The target is a transcriptional regulator from Corynebacterium, possibly a single domain of it.

Target sequence: MSRNHTREKFRKVRIDPGVIDQACTNLGLGDDKLGAKLRRSQTTIRQWRKGDTVPTASDLVRLQFLTGRPYSTMLICEDGGDDTDQVA

Starting nanobody (VHH), numbered sequentially along the chain: QVQLVESGGGLVQAGGSLRLSCTASGRTSSIEFVAWFRQAPGKEREFLATVEWDSGIAYYMDSVKGRFTISRDKGKNTVYLQMDSLKPEDTAVYYCTALVWYRGPSIYWGQGTQVTVSS

Predicted structure:
């Protein structure tokens, strides 16, 4: 017998790629060298830009330092609408 | 914790020079980067330059490259911002910031020092 589900929206969170652009600009570095300064691979930086992965809290602190952006502006909450209402 | 104290601000004529200092105290062995930002009235905070604590490698925004020099003295726990060829547009409160890694990253800010460049 199946249980009743409480429907929950899945929200997609990603970094605003402008944060990465600004960090690169501020340091005069491309993604590979920025990654090295953040102890991350170039692949991780690219994944952040694409929204495939989300930076950790620690990553966001470092990016905030390098950019001066308010934390509230660094992440984008993408509402996928009701089409993302899949039961886990 | 890390405390940061800036000094060296003041009033200077256009074309002049100032040297800002930022002295860190507390858990300074875990500093990764020190940066200078500035904020003019009614404007957003602006990143200027940063230095890697261990290597001493410095990075600059184009707006200050060639005029400003950031450096650090690990023995004195001090970071400097040498500002040459100052312009009235450089008038702002200048902030020292430190990125510290101790069981996770933390950012510390100084109180700021006023720099005023008169024409």
């Amino acid at each position: 017998m199946s249980r009743n589900h409480t429907r929950e929206k899945f929200r997609k969170v990603r970094i605003d790629p402008g944060v990465i652009d600004q960090a690169c600009t501020n340091l005069g570095l491309g993604d590979d060298k920025l990654g090295a300064k953040l102890r991350r691979s170039q692949t991780t930086i690219r994944q952040w830009r694409k929204g495939d992965t989300v930076p950790t809290a620690s990553d966001l602190v470092r990016l905030q330092f390098l950019t001066g952006r308010p934390y509230s502006t660094m992440l984008i909450c993408e509402d996928g609408g009701d089409d993302t209402d899949q039961v886990a | 914790q890390v405390q940061l104290v800036e000094s060296g601000g003041g009033l200077v004529q256009a074309g002049g020079s100032l040297r800002l200092s930022c002295t860190a105290s507390g858990r300074t062995s875990s500093i990764e980067f020190v940066a200078w930002f500035r904020q003019a009235p009614g404007k957003e905070r602006e990143f200027l330059a940063t230095v890697e604590w261990d290597s001493g490698i410095a990075y600059y925004m184009d707006s200050v490259k060639g005029r400003f020099t950031i450096s650090r003295d690990k023995g004195k726990n001090t970071v400097y911002l040498q500002m040459d060829s100052l312009k009235p547009e450089d008038t702002a409160v200048y902030y020292c910031t430190a990125l510290v890694w101790y069981r996770g990253p933390s950012i510390y800010w100084g109180q700021g020092t006023q720099v005023t460049v008169s024409s």

Every structure and binding effect described here comes from computation, and none has been measured.

## Leucine at position 107

With leucine in place of the binder's Ile107, in CDR3, the mutant is predicted to bind more tightly than the starting design. Isoleucine packs against the target's helical residues Val61 and Phe65, whereas leucine lies against Gln64 and Phe65. The two are equally large and similarly hydrophobic, so the gain probably comes from shape, with leucine branching farther from the backbone. This mutant becomes the running best.

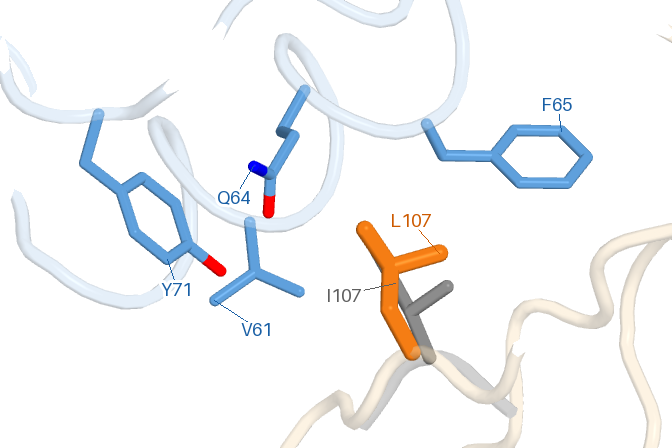
Leucine in place of Ile107 near target Val61, Gln64, Phe65 and Tyr71, with the old side chain gray, the new one orange and target residues blue. Dashes in these pictures mark polar contacts in a single prediction; the text counts only contacts that most of the models share.

## Leucine at position 32

Leucine in place of the binder's Glu32, in CDR1, is predicted to weaken binding greatly. The glutamate forms salt bridges with the target's Arg39 and Arg62, and a hydrocarbon side chain cannot balance either charge. The mutant has no reliable modelled pose, so its contacts are unknown, but the lost charge pairing is a likely cause. Glu32 stays.

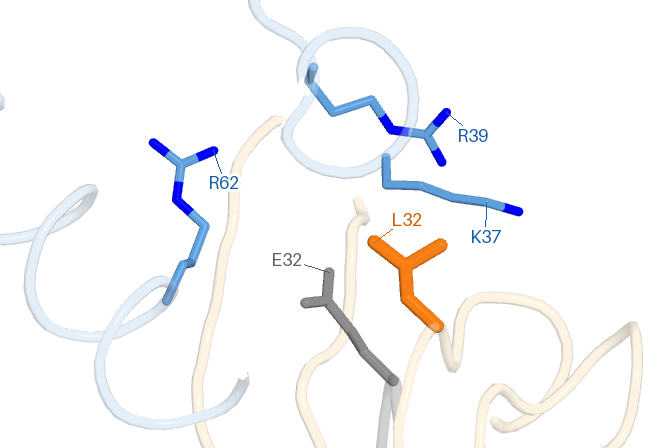
Leucine in place of Glu32, with target Lys37, Arg39 and Arg62.

## Glutamine at position 52

Glutamine in place of the binder's Glu52, in CDR2, gives a mutant expected to be a much weaker binder. Glu52 forms a salt bridge with the target's Lys37, and without it the complex cannot be placed with confidence. Glutamine keeps nearly the same shape and can still hydrogen-bond, which suggests that the negative charge itself matters. The swap is dropped.

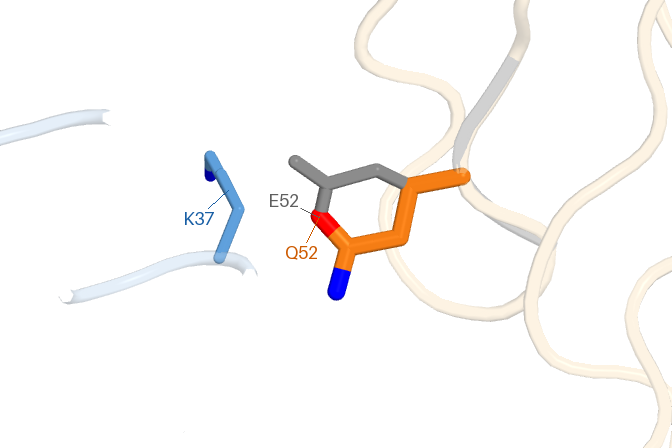
Glutamine in place of Glu52 beside target Lys37, with the mutant laid onto the earlier pose.

## Alanine at position 59

With alanine in place of the binder's Tyr59, in CDR2, the mutant scores far below the running best. Tyrosine packs against the target's Leu27 and Lys37 and hydrogen-bonds to that lysine, while alanine touches only Asn26. Contacts shift elsewhere too: binder Phe33 gains target Leu66, but binder Phe37, Met61 and Pro105 each lose a partner. Removing the ring appears to change how the whole nanobody sits, and tyrosine is retained.

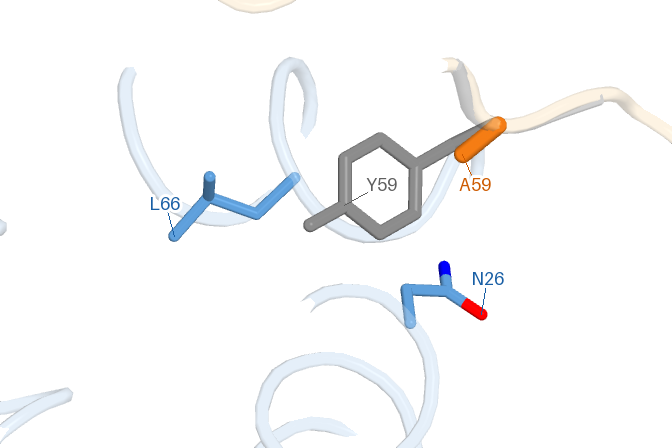
Alanine in place of Tyr59 near target Asn26 and Leu66, with the old binder laid onto the new pose.

## Asparagine at position 101

Asparagine in place of the binder's Trp101, in CDR3, is predicted to strengthen binding. Tryptophan rests against the target's Arg62, whereas asparagine only grazes Arg39 and Arg62. Meanwhile, binder Leu107 picks up target Val61. A smaller polar residue may suit these charged surroundings and let the loop settle, though the contacts alone do not establish this. The mutant is the new running best.

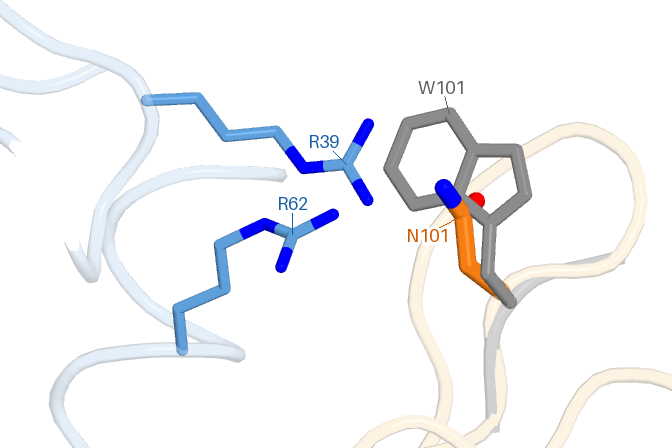
Asparagine in place of Trp101, with target Arg39 and Arg62.

## Isoleucine at position 59

The mutant with isoleucine in place of the binder's Tyr59 is predicted to bind more weakly. Isoleucine packs against the target's Asn26, Leu27 and Leu66 but cannot make tyrosine's hydrogen bond to Lys37. The binder's framework also shifts, with Phe47 moving from target Asn26 to Phe65 and Gly68, and Phe37 losing target Thr67 and Gly68. The new packing apparently fails to repay these losses, so the running best stands.

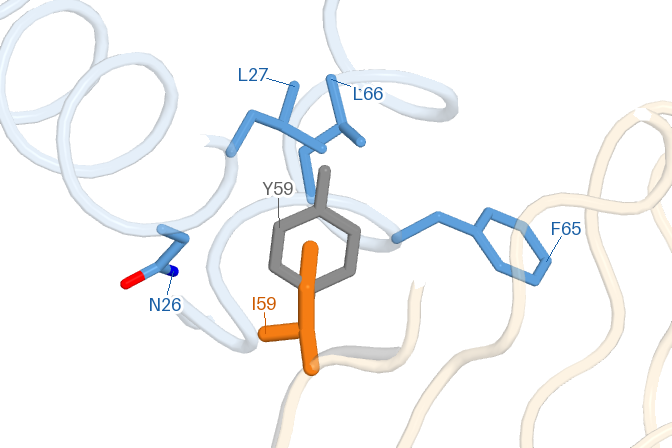
Isoleucine in place of Tyr59 near target Asn26, Leu27, Phe65 and Leu66, with the old binder laid onto the new pose.

## Leucine at position 59

Leucine in place of the binder's Tyr59 is predicted to bind far worse than the running best. It keeps contact with the target's Leu27 and adds Asn26, but has neither the flat ring nor the hydrogen bond to Lys37. Hydrophobicity alone seems insufficient here, although the contacts do not explain why leucine costs more than isoleucine. The swap is discarded.

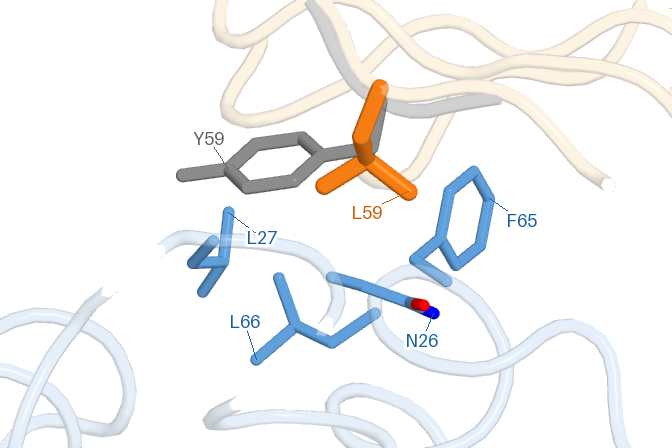
Leucine in place of Tyr59 near target Asn26, Leu27, Phe65 and Leu66, with the old binder laid onto the new pose.

## Aspartate at position 33

Aspartate in place of the binder's Phe33, in CDR1, yields a mutant expected to be a stronger binder. Like phenylalanine, aspartate touches the target's Phe65, but it also forms a salt bridge with Lys37. Binder Tyr59 gives up its hydrogen bond to that lysine, and binder Phe47 gains target Leu27. A second carboxylate, joining Glu52, probably serves the lysine better than a neutral hydroxyl does. The swap is carried forward into the running best.

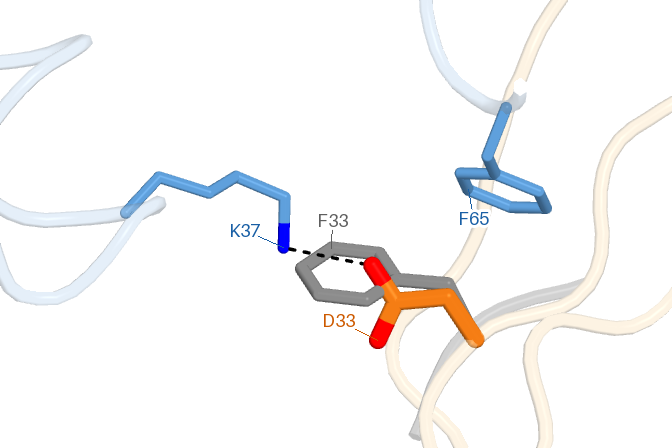
Aspartate in place of Phe33, with target Lys37 and Phe65.

## Methionine at position 35

Methionine in place of the binder's Ala35, in CDR1, is predicted to weaken binding severely. Alanine's methyl group sits directly against the target's Phe65, and the mutant yields no trustworthy pose. The longer side chain plausibly intrudes on space that the target's ring needs. Alanine remains.

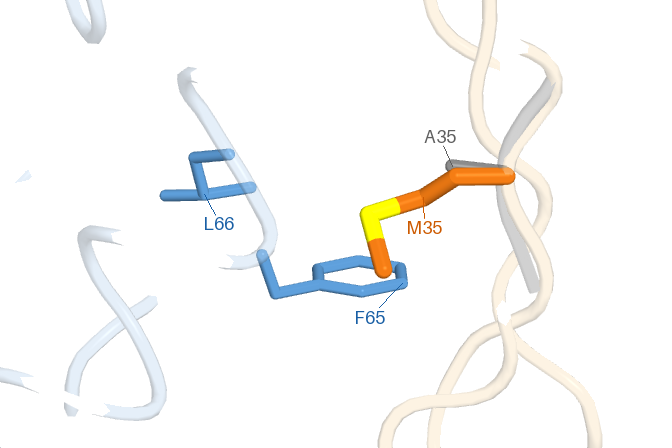
Methionine in place of Ala35 near target Phe65 and Leu66, with the mutant laid onto the earlier pose.

## Phenylalanine at position 50

With phenylalanine in place of the binder's Thr50, in CDR2, the mutant is predicted to bind much more weakly. Threonine touches only the target's Phe65, while phenylalanine also reaches Leu27, Lys37 and Leu66. Binder Tyr59, however, loses its packing against target Leu29 and Lys37. The added ring seems to crowd an established neighbor, showing that more contacts at one position need not improve an interface. Thr50 is kept.

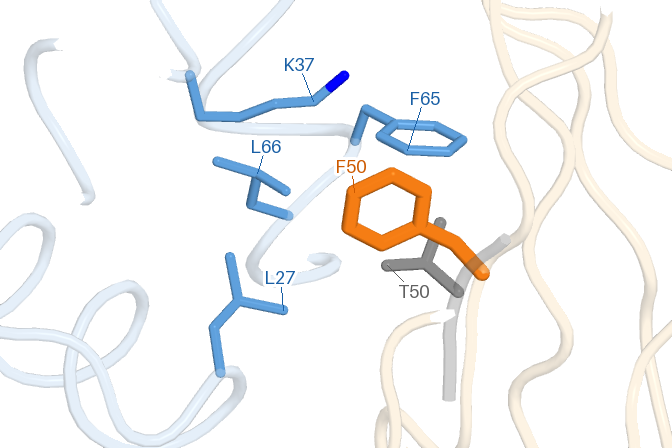
Phenylalanine in place of Thr50, with target Leu27, Lys37, Phe65 and Leu66.

## Glycine at position 105

Glycine in place of the binder's Pro105, in CDR3, leaves predicted binding about the same. Proline packs against the target's Ser58, Val61 and Arg62, while glycine merely brushes the last two. The backbone of binder Gly104 now hydrogen-bonds to Ser58 and Arg62, which may offset the lost packing. The running best keeps proline.

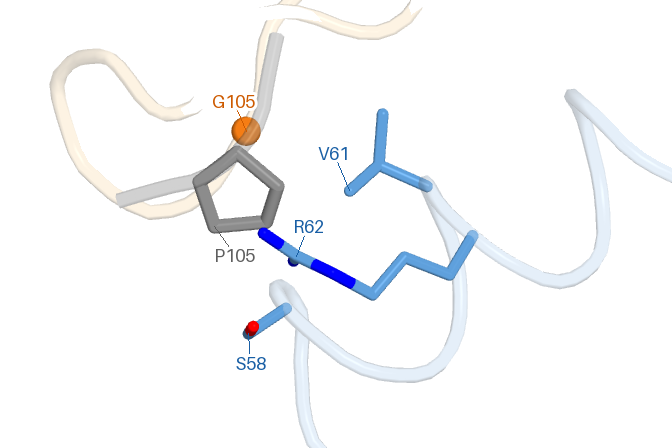
Glycine in place of Pro105, with target Ser58, Val61 and Arg62.

## Asparagine at position 97

The mutant with asparagine in place of the binder's Thr97, in CDR3, scores level with the running best. Both residues pack against the target's Phe65. They are polar and similar in size, which may be why either fits beside the ring. The swap is not adopted.

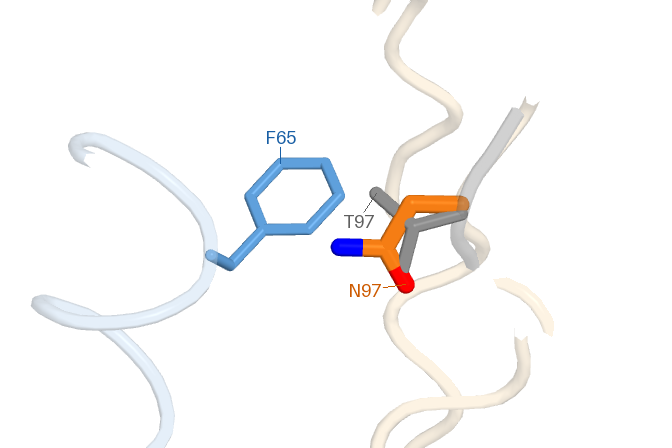
Asparagine in place of Thr97, beside target Phe65.

## Tyrosine at position 33

Tyrosine in place of the binder's Asp33 is predicted to weaken binding. Contact with the target's Phe65 survives, but the salt bridge to Lys37 disappears. Binder Tyr59 regains its hydrogen bond to the lysine and binder Phe47 loses target Leu27, restoring the pattern seen with Phe33. Both aromatic residues fall short of aspartate, pointing to charge, perhaps helped by small size, as the advantage. Asp33 stays.

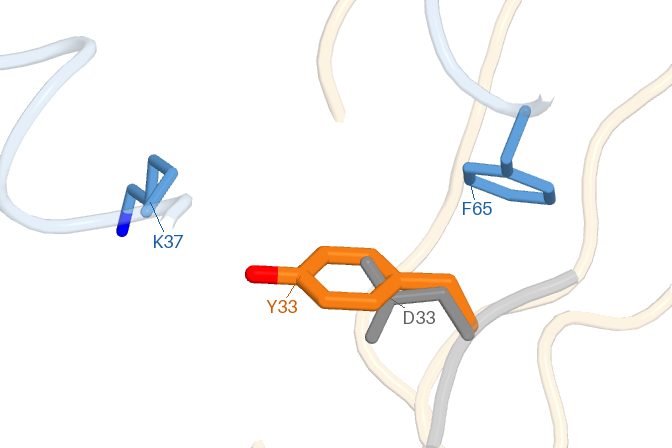
Tyrosine in place of Asp33, with target Lys37 and Phe65.

## Leucine at position 105

With leucine in place of the binder's Pro105, the mutant is expected to bind about as well as the running best. Leucine covers the same target residues, Ser58, Val61 and Arg62. Together with the glycine result, this suggests that proline's rigidity is dispensable. The running best is unchanged.

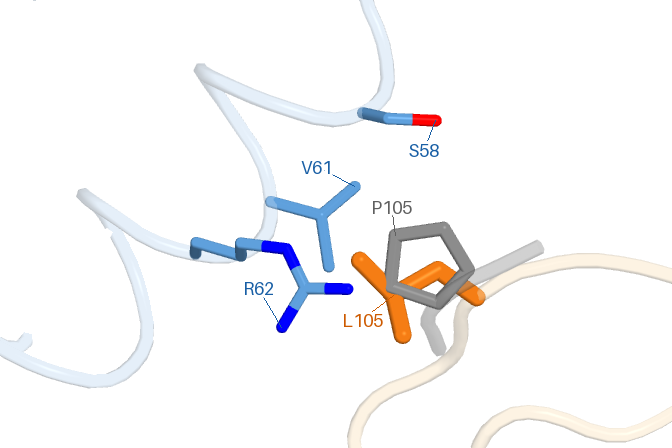
Leucine in place of Pro105, with target Ser58, Val61 and Arg62.

## Phenylalanine at position 59

Phenylalanine in place of the binder's Tyr59 makes little difference to predicted binding. Either ring packs against the target's Leu27, Leu29 and Lys37. With binder Asp33 present, tyrosine no longer hydrogen-bonds to the lysine, so its hydroxyl probably has little left to contribute. Tyrosine is retained.

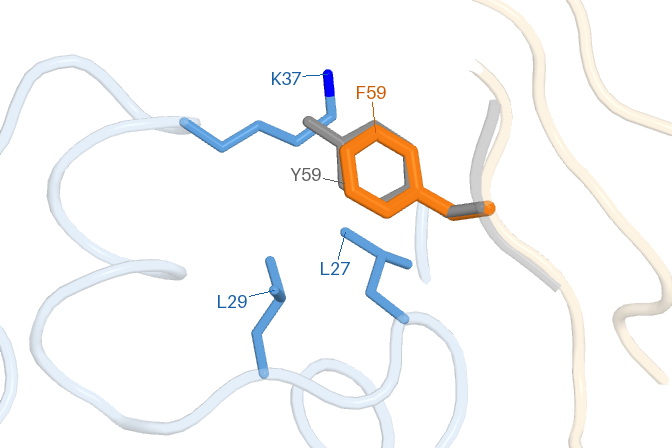
Phenylalanine in place of Tyr59, with target Leu27, Leu29 and Lys37.

## Asparagine at position 107

Asparagine in place of the binder's Leu107 scores about even with the running best. Leucine packs against the target's Val61, Gln64 and Phe65. Asparagine keeps the Phe65 contact and hydrogen-bonds to Gln64 and the backbone of Val61, apparently trading packing for polar bonds. Elsewhere, binder Met61 gains target Thr25 and binder Thr50 loses Phe65. Leucine remains.

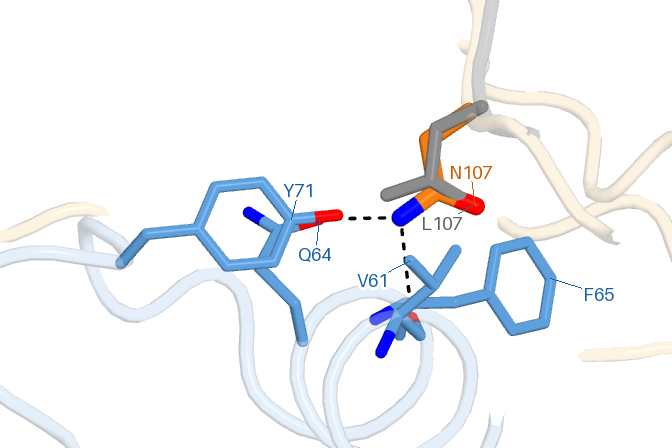
Asparagine in place of Leu107, with target Val61, Gln64, Phe65 and Tyr71.

## Tryptophan at position 59

With tryptophan in place of the binder's Tyr59, predicted binding is essentially unchanged. The larger ring meets the same target residues, Leu27, Leu29 and Lys37. An aromatic face seems to be what suits this patch, though the nonaromatic swaps were tested only before Asp33 arrived. The swap is left out.

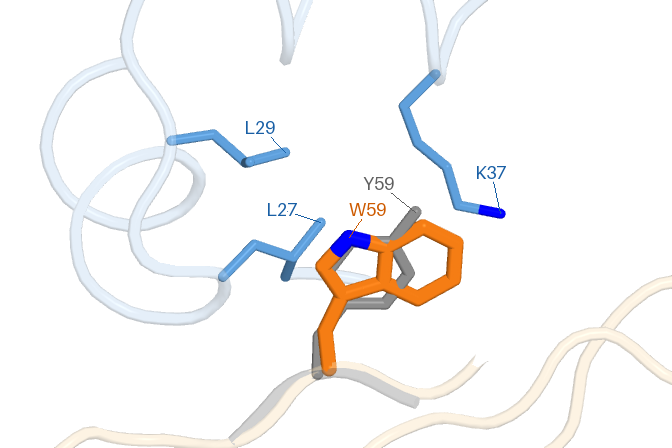
Tryptophan in place of Tyr59, with target Leu27, Leu29 and Lys37.

## Methionine at position 99

Methionine in place of the binder's Leu99, in CDR3, is predicted to bind about as tightly as the running best. Both pack against the target's Arg62 and Phe65, suggesting that either medium-sized hydrophobic side chain can fill this space. Leu99 is kept.

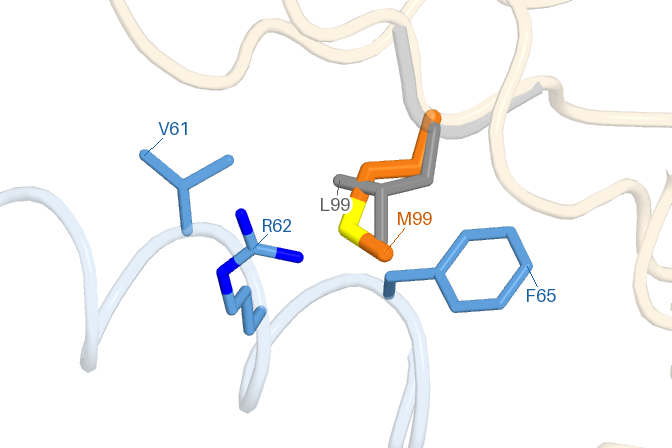
Methionine in place of Leu99, with target Val61, Arg62 and Phe65.

## What the target asks of a binder

The best design overall carries leucine in place of Ile107, asparagine in place of Trp101 and aspartate in place of Phe33. It has a confidently modelled interface and is predicted to bind far more tightly than the starting nanobody.

Final sequence: QVQLVESGGGLVQAGGSLRLSCTASGRTSSIEDVAWFRQAPGKEREFLATVEWDSGIAYYMDSVKGRFTISRDKGKNTVYLQMDSLKPEDTAVYYCTALVNYRGPSLYWGQGTQVTVSS

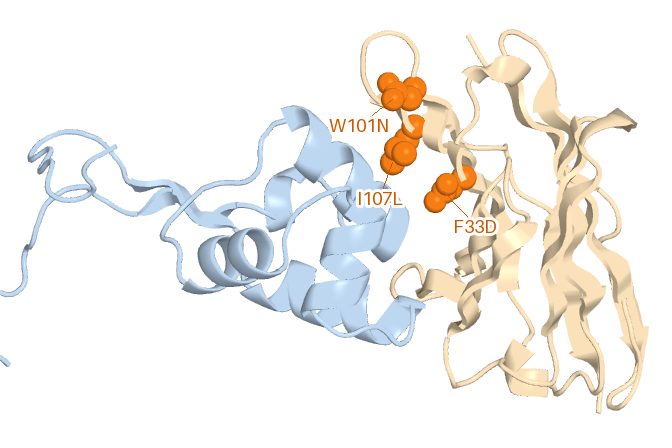
The final complex, with the target pale blue, the binder pale orange and side chains that differ from the start as orange spheres.

The predictions favor acidic residues facing the target's positive charges: binder Glu32 against Arg62, and binder Asp33 and Glu52 against Lys37. Every uncharged alternative tried at these positions scores lower.

They also favor a snug fit around the target's Phe65, which is ringed by binder Asp33, Ala35, Thr50, Thr97, Leu99 and Leu107. Positions 35 and 50 appear to need small side chains. Position 59 is best served by an aromatic ring across target Leu27, Leu29 and Lys37. The binder's framework residues Phe37, Phe47 and Met61 extend the interface, though none was varied.

CDR3 is more forgiving. Asparagine is preferred to tryptophan at 101, leucine or asparagine suits 107, and the swaps tried at 97, 99 and 105 are neutral. What the predictions warn against is removing the acidic charges, adding bulk at 35 or 50, and replacing the ring at 59 with an aliphatic side chain.